Engineer: The target is a DUF473 domain-containing protein from the TACK group, or possibly one domain of it.

Target sequence: MRMEEYKIAVVISSGRAVISLLRYLSPLTSERIAMSLPLEGIVVNAGNAIYISLDIEGTLEGVTNQLKAGEVGMNVERKMMIIALRNIKLDFRATRLGIVREGLEVISAAKTGEKARIERI

Starting minibinder: EEEEEEDDEVFAILQLVSKDDDDDEDLEAEVFVFKRKKKGEARALGALSIENVSDAKLLSIDPDGTVRLRIKKGNKVTIEDFVLVEDEQ

Predicted structure:
């Protein structure tokens, strides 16, 4: 079993957050994201979670319909990364991607319509 | 009068939030509605919250922002429509 991760930064107007993409949760999707960076996406602030559009072909793997605060998932069908600000339950099945290591407060201040730059560290 | 939208779409996002960490039967359904314009811009149209649900599912959203939800409260399941009004701010 491999314990690999990709560290990525999400850069918005209020600053930067660090996310670890964890391969054991989503080996295909985490790798596709990491290999496609840098990317830009549009933020939607949904109050209890931040959604960022990604032009990435994800795979439904490591499936969950719940994210705890600080966890990161993906809506594969809509191509949106999900950063949970609180414990949330989703009405769809998501791919688990990883966790926010730093800057959850920074991400929580992201505004709908804002561009987020996503970079590999 | 102008017609310049092409990618203008109305989307809804539904999330269920627990009031207590382990209470799957007492959730708050938060629905966030936004509009994506040409060039990838997104703008919030409104939000609504439904408390004390055990489950909720987004069934549809109309172009005018009307949201249809399937809501479960205890053992009772209903389908309800919610019309978002423009902000008064």
């Amino acid at each position: 079993m491999r314990m690999e991760e990709y560290k990525i930064a999400v850069v918005i107007s209020s600053g930067r957050a660090v996310i670890s993409l964890l391969r054991y949760l989503s080996p295909l999707t985490s790798e596709r994201i990491a290999m496609s960076l840098p990317l830009e996406g549009i933020v939607v602030n949904a109050g209890n979670a931040i959604y960022i559009s990604l032009d990435i072909e994800g795979t439904l793997e490591g499936v969950t319909n719940q994210l705890k605060a600080g966890e990161v998932g993906m809506n594969v069908e809509r191509k949106m990364m999900i950063i949970a600000l609180r414990n949330i339950k989703l009405d769809f099945r998501a791919t688990r991607l990883g966790i926010v290591r730093e800057g959850l407060e920074v991400i929580s201040a992201a505004k709908t319509g804002e561009k987020a730059r996503i970079e590999r560290i | 009068e102008e017609e310049e939208e092409e990618d203008d779409e109305v989307f809804a996002i539904l999330q269920l939030v627990s009031k207590d960490d382990d209470d799957d039967e007492d959730l708050e359904a938060e629905v966030f509605v936004f509009k994506r314009k040409k060039k990838g811009e997104a703008r919030a149209l409104g939000a609504l919250s439904i408390e004390n649900v055990s489950d909720a599912k987004l069934l549809s959203i109309d172009p005018d922002g009307t949201v249809r939800l399937r809501i479960k409260k205890g053992n009772k399941v209903t389908i309800e429509d919610f019309v978002l009004v423009e902000d008064e701010q």

Analyst: All structures and binding effects here are computed from modelled interfaces, not measured.

Engineer: What does p.Val17Asn do to the binder?

Analyst: It is expected to reduce affinity. Val17, on the binder's first strand, rests against target Asn48, whereas the asparagine design has no reliable pose. A nonpolar side chain may suit this spot better, despite its polar neighbour.

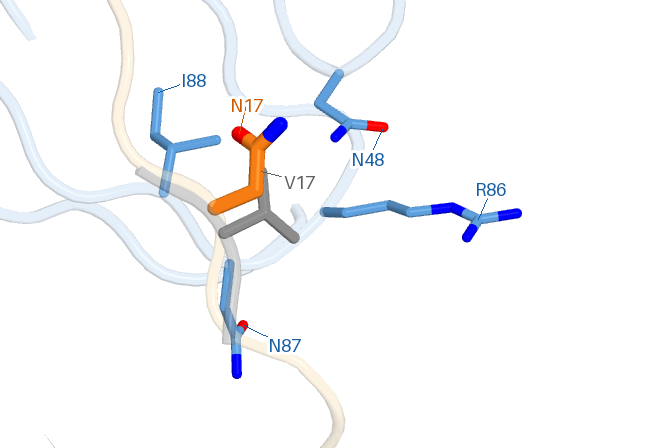
The p.Val17Asn edit beside target Asn48, Arg86, Asn87 and Ile88, with the old side chain gray, the new one orange and target residues blue. Only one of the repeated predictions is pictured each time, with dashes for its possible hydrogen bonds; the text counts only contacts that most of the models share.

Engineer: And p.Ala56Asn, on the third strand?

Analyst: It is predicted to destabilize the complex severely. Ala56 only grazes target Asp91, and with asparagine the binder cannot be placed with confidence. So faint a contact does not explain the loss.

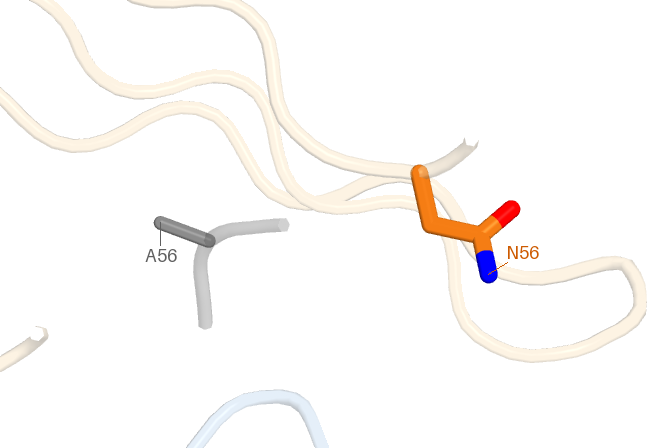
The p.Ala56Asn edit laid onto the template's pose, with no target residue close enough to draw.

Engineer: How does p.Leu16Met fare?

Analyst: It outperforms in silico and becomes the template. Leu16, on the first strand, lies against target Lys89, and their backbones share a hydrogen bond. Methionine keeps both contacts and also reaches target Asp91, probably because it is longer and more flexible. Binder Gln15 loses its bond to target Ala49's backbone.

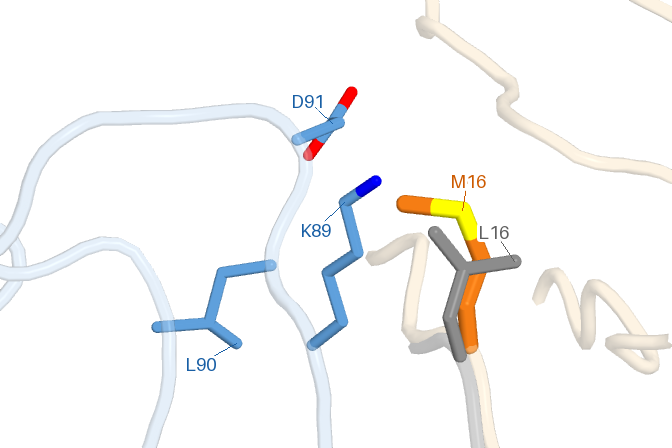
The p.Leu16Met edit with target Lys89, Leu90 and Asp91.

Engineer: What about p.Phe11Tyr/p.Ile13Thr/p.Leu27Asp?

Analyst: The combination is predicted to be very harmful. On the first strand, positions 11 and 13 still meet target Arg78 and Tyr51, respectively, while position 27, on the second, loses its faint touch on target Lys89. Binder Gln15 gains packing on target Ala49 and Ile88 but loses its bond to Ala46, and binder Met16 leaves target Asp91. Added polarity may weaken the packing, though no single edit can be blamed.

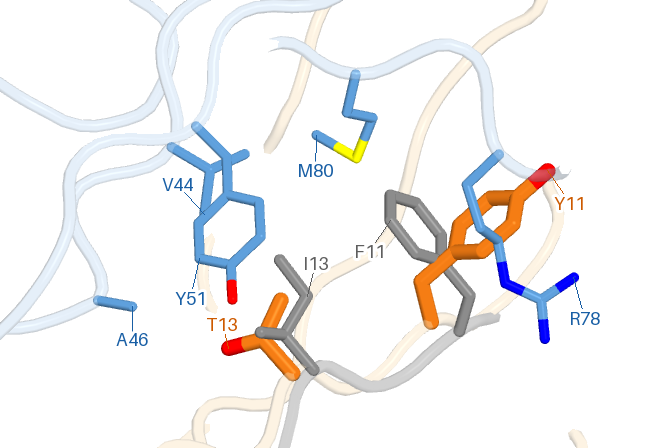
The p.Phe11Tyr and p.Ile13Thr edits with target Val44, Ala46, Tyr51, Arg78 and Met80.

Engineer: What happens with p.Met16Tyr?

Analyst: It is expected to reduce affinity sharply. Methionine fits along target Lys89 and Asp91, but tyrosine yields no dependable pose. A rigid ring may be too bulky where the backbones meet.

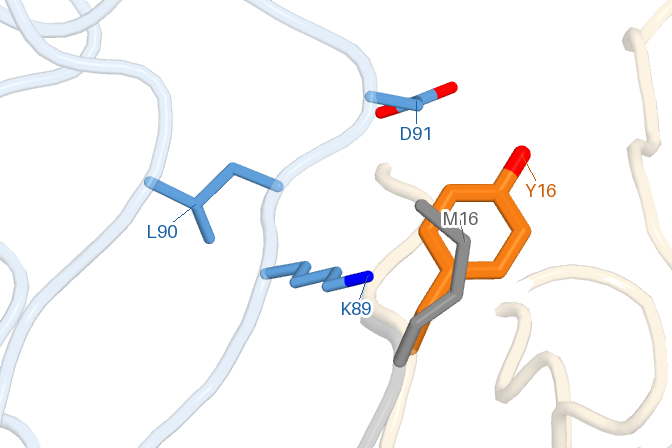
The p.Met16Tyr edit with target Lys89, Leu90 and Asp91.

Engineer: And p.Met16Asp/p.Phe32Leu/p.Ala42Val?

Analyst: That design underperforms badly in silico. Asp16 retains the backbone bond to target Lys89 but loses the packing, and brings negative charge near target Asp91. Leu32, on the second strand, keeps target Ala46 and adds Tyr51, while Val42, on the third, only brushes the target. Binder Leu14 gains a backbone bond to target Asp91, but binder Lys57 and Gln15 lose their bonds to Asp91 and Ala46. Aspartate is a plausible cause, though it is not isolated.

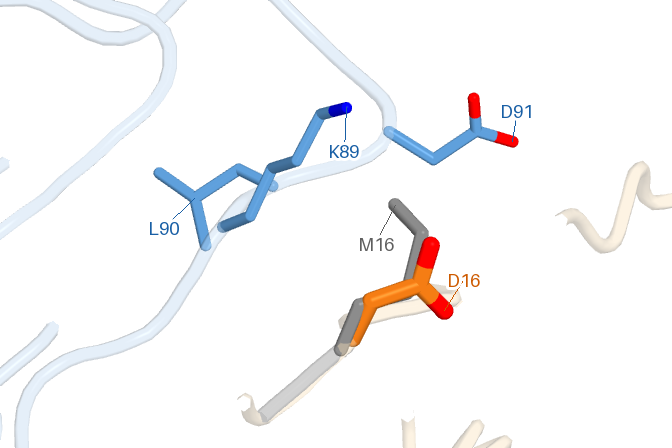
The p.Met16Asp edit with target Lys89, Leu90 and Asp91.

Engineer: What does p.Ala42Val do alone?

Analyst: It is predicted to stabilize the complex, so it joins Met16 in the template. Alanine skims target Ile42, Val44, Thr112 and Gly113. Valine settles against target Ile42 and Thr112, and binder Phe11 gains contact with target Val44. The extra methyl groups seem to fill a largely nonpolar gap.

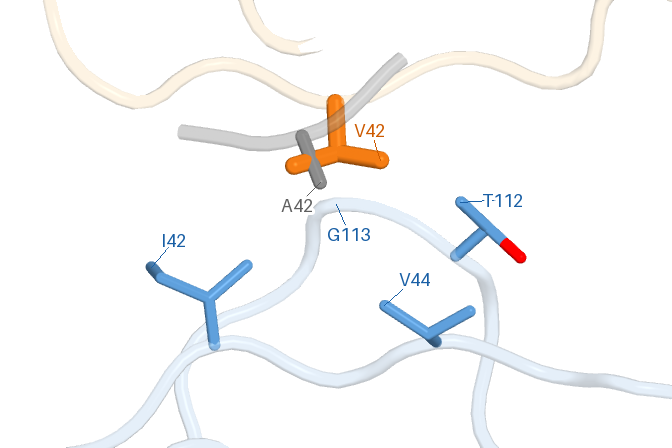
The p.Ala42Val edit with target Ile42, Val44, Thr112 and Gly113.

Engineer: How about p.Arg43Lys, next door?

Analyst: It is predicted to be harmless, with no gain, so the template stays. Arginine hardly reaches target Thr112, and lysine makes no lasting contact, so little appears to be at stake.

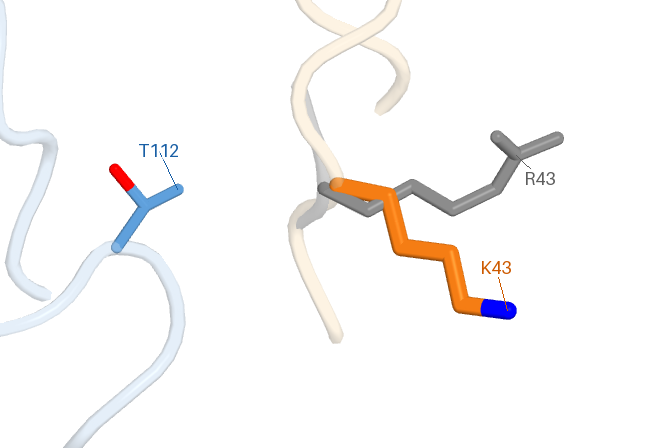
The p.Arg43Lys edit with target Thr112.

Engineer: What comes of p.Leu27Tyr?

Analyst: Predicted affinity is about unchanged, and Leu27 stays. Tyrosine turns a glancing touch on target Lys89 into real packing, as rings can do along a lysine's carbon chain, but without evident benefit.

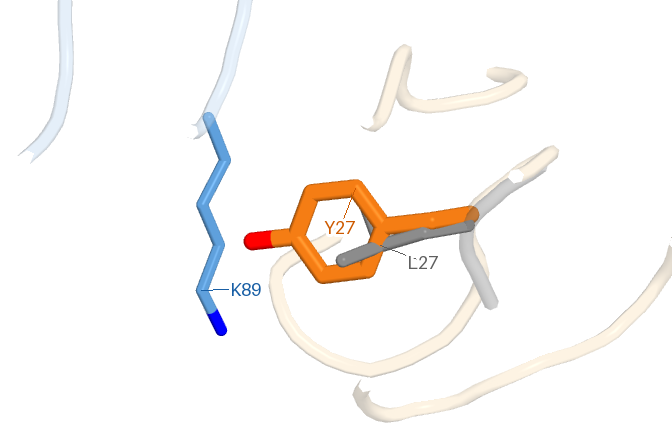
The p.Leu27Tyr edit with target Lys89.

Engineer: And p.Val17Leu?

Analyst: It performs like the template in silico and is not kept. Leucine leans on target Asn48 as valine does. Given the asparagine result, nonpolar character may matter more here than exact size.

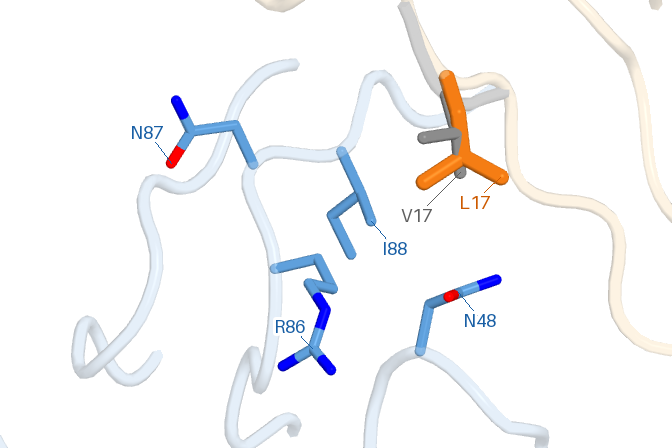
The p.Val17Leu edit with target Asn48, Arg86, Asn87 and Ile88.

Engineer: What about p.Gln15Tyr/p.Met16Asp/p.Leu58Arg?

Analyst: Together they are predicted to destabilize the complex greatly. In the template, Gln15 bonds to the target backbone around Ala46, Met16 pairs with target Lys89, and Leu58's backbone bonds to target Asp91. The new design has no trustworthy pose. Asp16 again accompanies a large loss, but the edits cannot be separated.

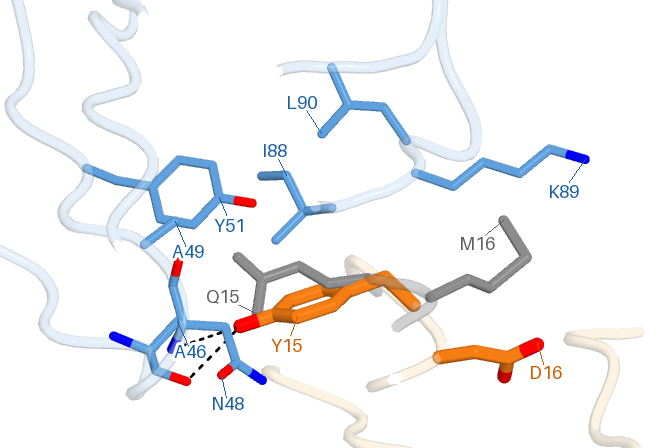
The p.Gln15Tyr and p.Met16Asp edits with target Ala46, Asn48, Ala49, Tyr51 and Ile88 to Leu90.

Engineer: How does p.Leu27Phe compare?

Analyst: It is predicted to be neutral and is left out. Like tyrosine, phenylalanine lies against target Lys89 more fully than leucine, suggesting that this contact adds little with or without a hydroxyl.

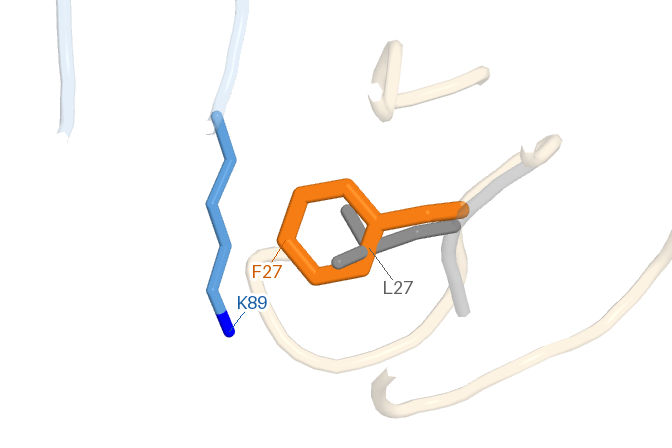
The p.Leu27Phe edit with target Lys89.

Engineer: And p.Leu58Lys, on the third strand?

Analyst: It is expected to leave affinity much the same, so the template stands. Lysine preserves the backbone bond to target Asp91 and adds a salt bridge to it. However, binder Arg36 now sits near target Arg78, and their like charges may offset any gain.

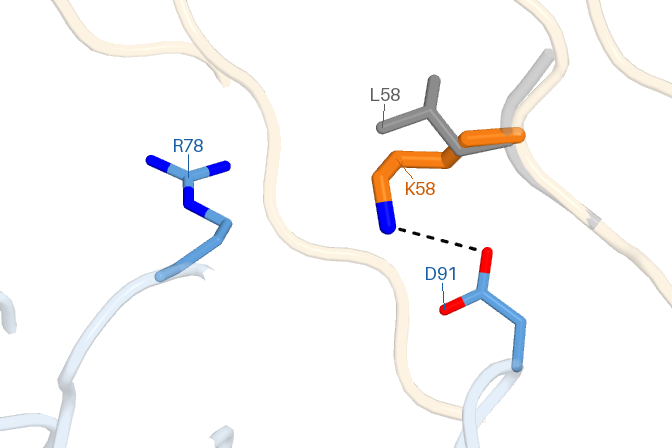
The p.Leu58Lys edit with target Arg78 and Asp91.

Engineer: What does p.Ser54Arg do?

Analyst: It is predicted to be harmless but no better, and is not retained. Serine and arginine both just skirt target Lys89 from the third strand. Binder Arg36 again approaches target Arg78, without a clear penalty.

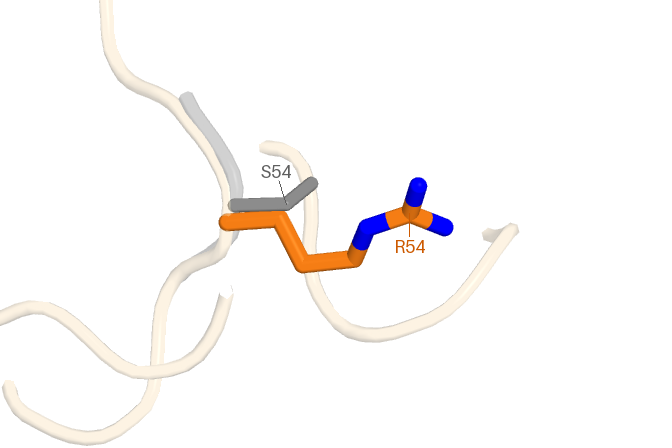
The p.Ser54Arg edit, with no target residue close enough to draw.

Engineer: And p.Leu58Phe?

Analyst: It matches the template in silico without replacing it. The bond to target Asp91 persists, although binder Phe11 slips off target Val44. That bond comes from the binder's backbone, which probably explains why such different side chains are tolerated.

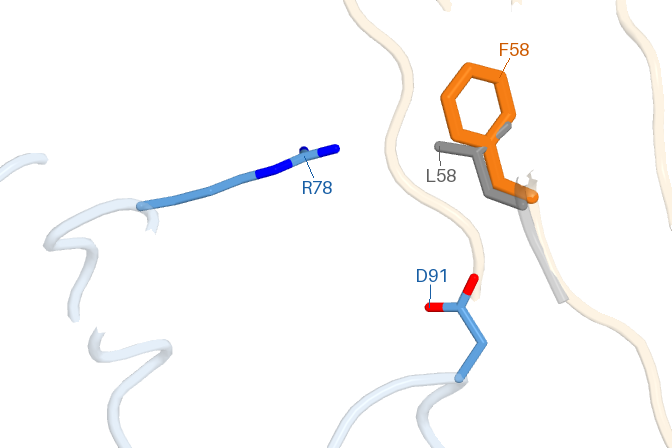
The p.Leu58Phe edit with target Arg78 and Asp91.

Engineer: What about p.Gln15Glu/p.Phe32Asn/p.Leu58Ile?

Analyst: This set is expected to enhance affinity and becomes the template. Where glutamine bonded only to target backbone, Glu15 hydrogen-bonds to the backbones of target Asn48 and Ala49 and the side chains of Asn48 and Tyr51. It also packs against target Ala46, Asn48 and Tyr51. Asn32 keeps phenylalanine's contact with target Ala46 and adds a bond to its backbone, while Ile58 maintains the bond to target Asp91. Binder Val17 gains contact with target Arg86, and binder Phe34 with target Ala46. A carboxylate is a strong hydrogen-bond acceptor and may suit this loop, but the edits share the credit.

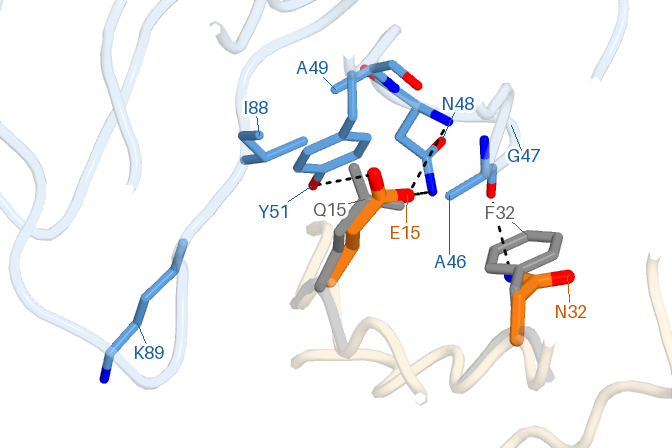
The p.Gln15Glu and p.Phe32Asn edits with target Ala46 to Ala49, Tyr51, Ile88 and Lys89.

Engineer: Which design is best overall?

Analyst: That last one, which carries p.Gln15Glu/p.Leu16Met/p.Phe32Asn/p.Ala42Val/p.Leu58Ile. It far outperforms the start in silico, with a confidently modelled interface.

Final sequence: EEEEEEDDEVFAILEMVSKDDDDDEDLEAEVNVFKRKKKGEVRALGALSIENVSDAKILSIDPDGTVRLRIKKGNKVTIEDFVLVEDEQ

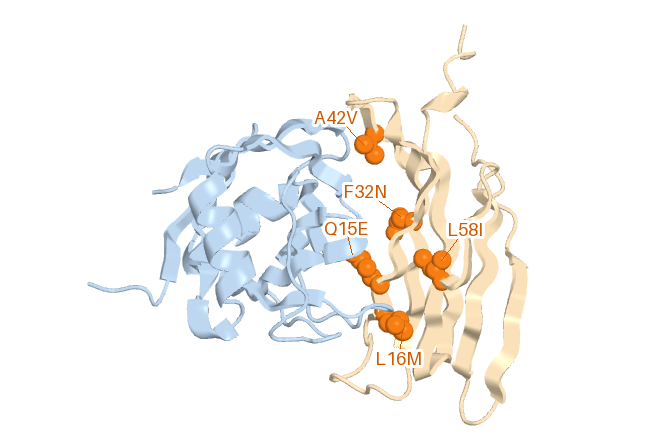
The final complex, with the target pale blue, the binder pale orange and side chains that differ from the start as orange spheres.

Engineer: So what does this target want from a binder?

Analyst: The predictions favor backbone hydrogen bonds along the target's Lys89 to Asp91 loop, made by binder positions 16, 54, 57 and 58, with flexible, nonpolar methionine at 16. At the target's Ala46 to Ala49 loop, they favor hydrogen-bonding side chains, as in the design with binder Glu15 and Asn32, beside valine or leucine at 17. Binder Phe11, Ile13, Phe34 and Val42 supply nonpolar packing across target Ile42, Val44, Ala46, Tyr51 and Thr112.

Binder positions 43, 54 and 58 tolerate the single edits tried, and rings at 27 add contact without predicted benefit. The predictions disfavor asparagine at 17 or 56 and tyrosine at 16. Aspartate at 16 and the set containing Tyr11, Thr13 and Asp27 also look best avoided, though that evidence comes only from combined edits.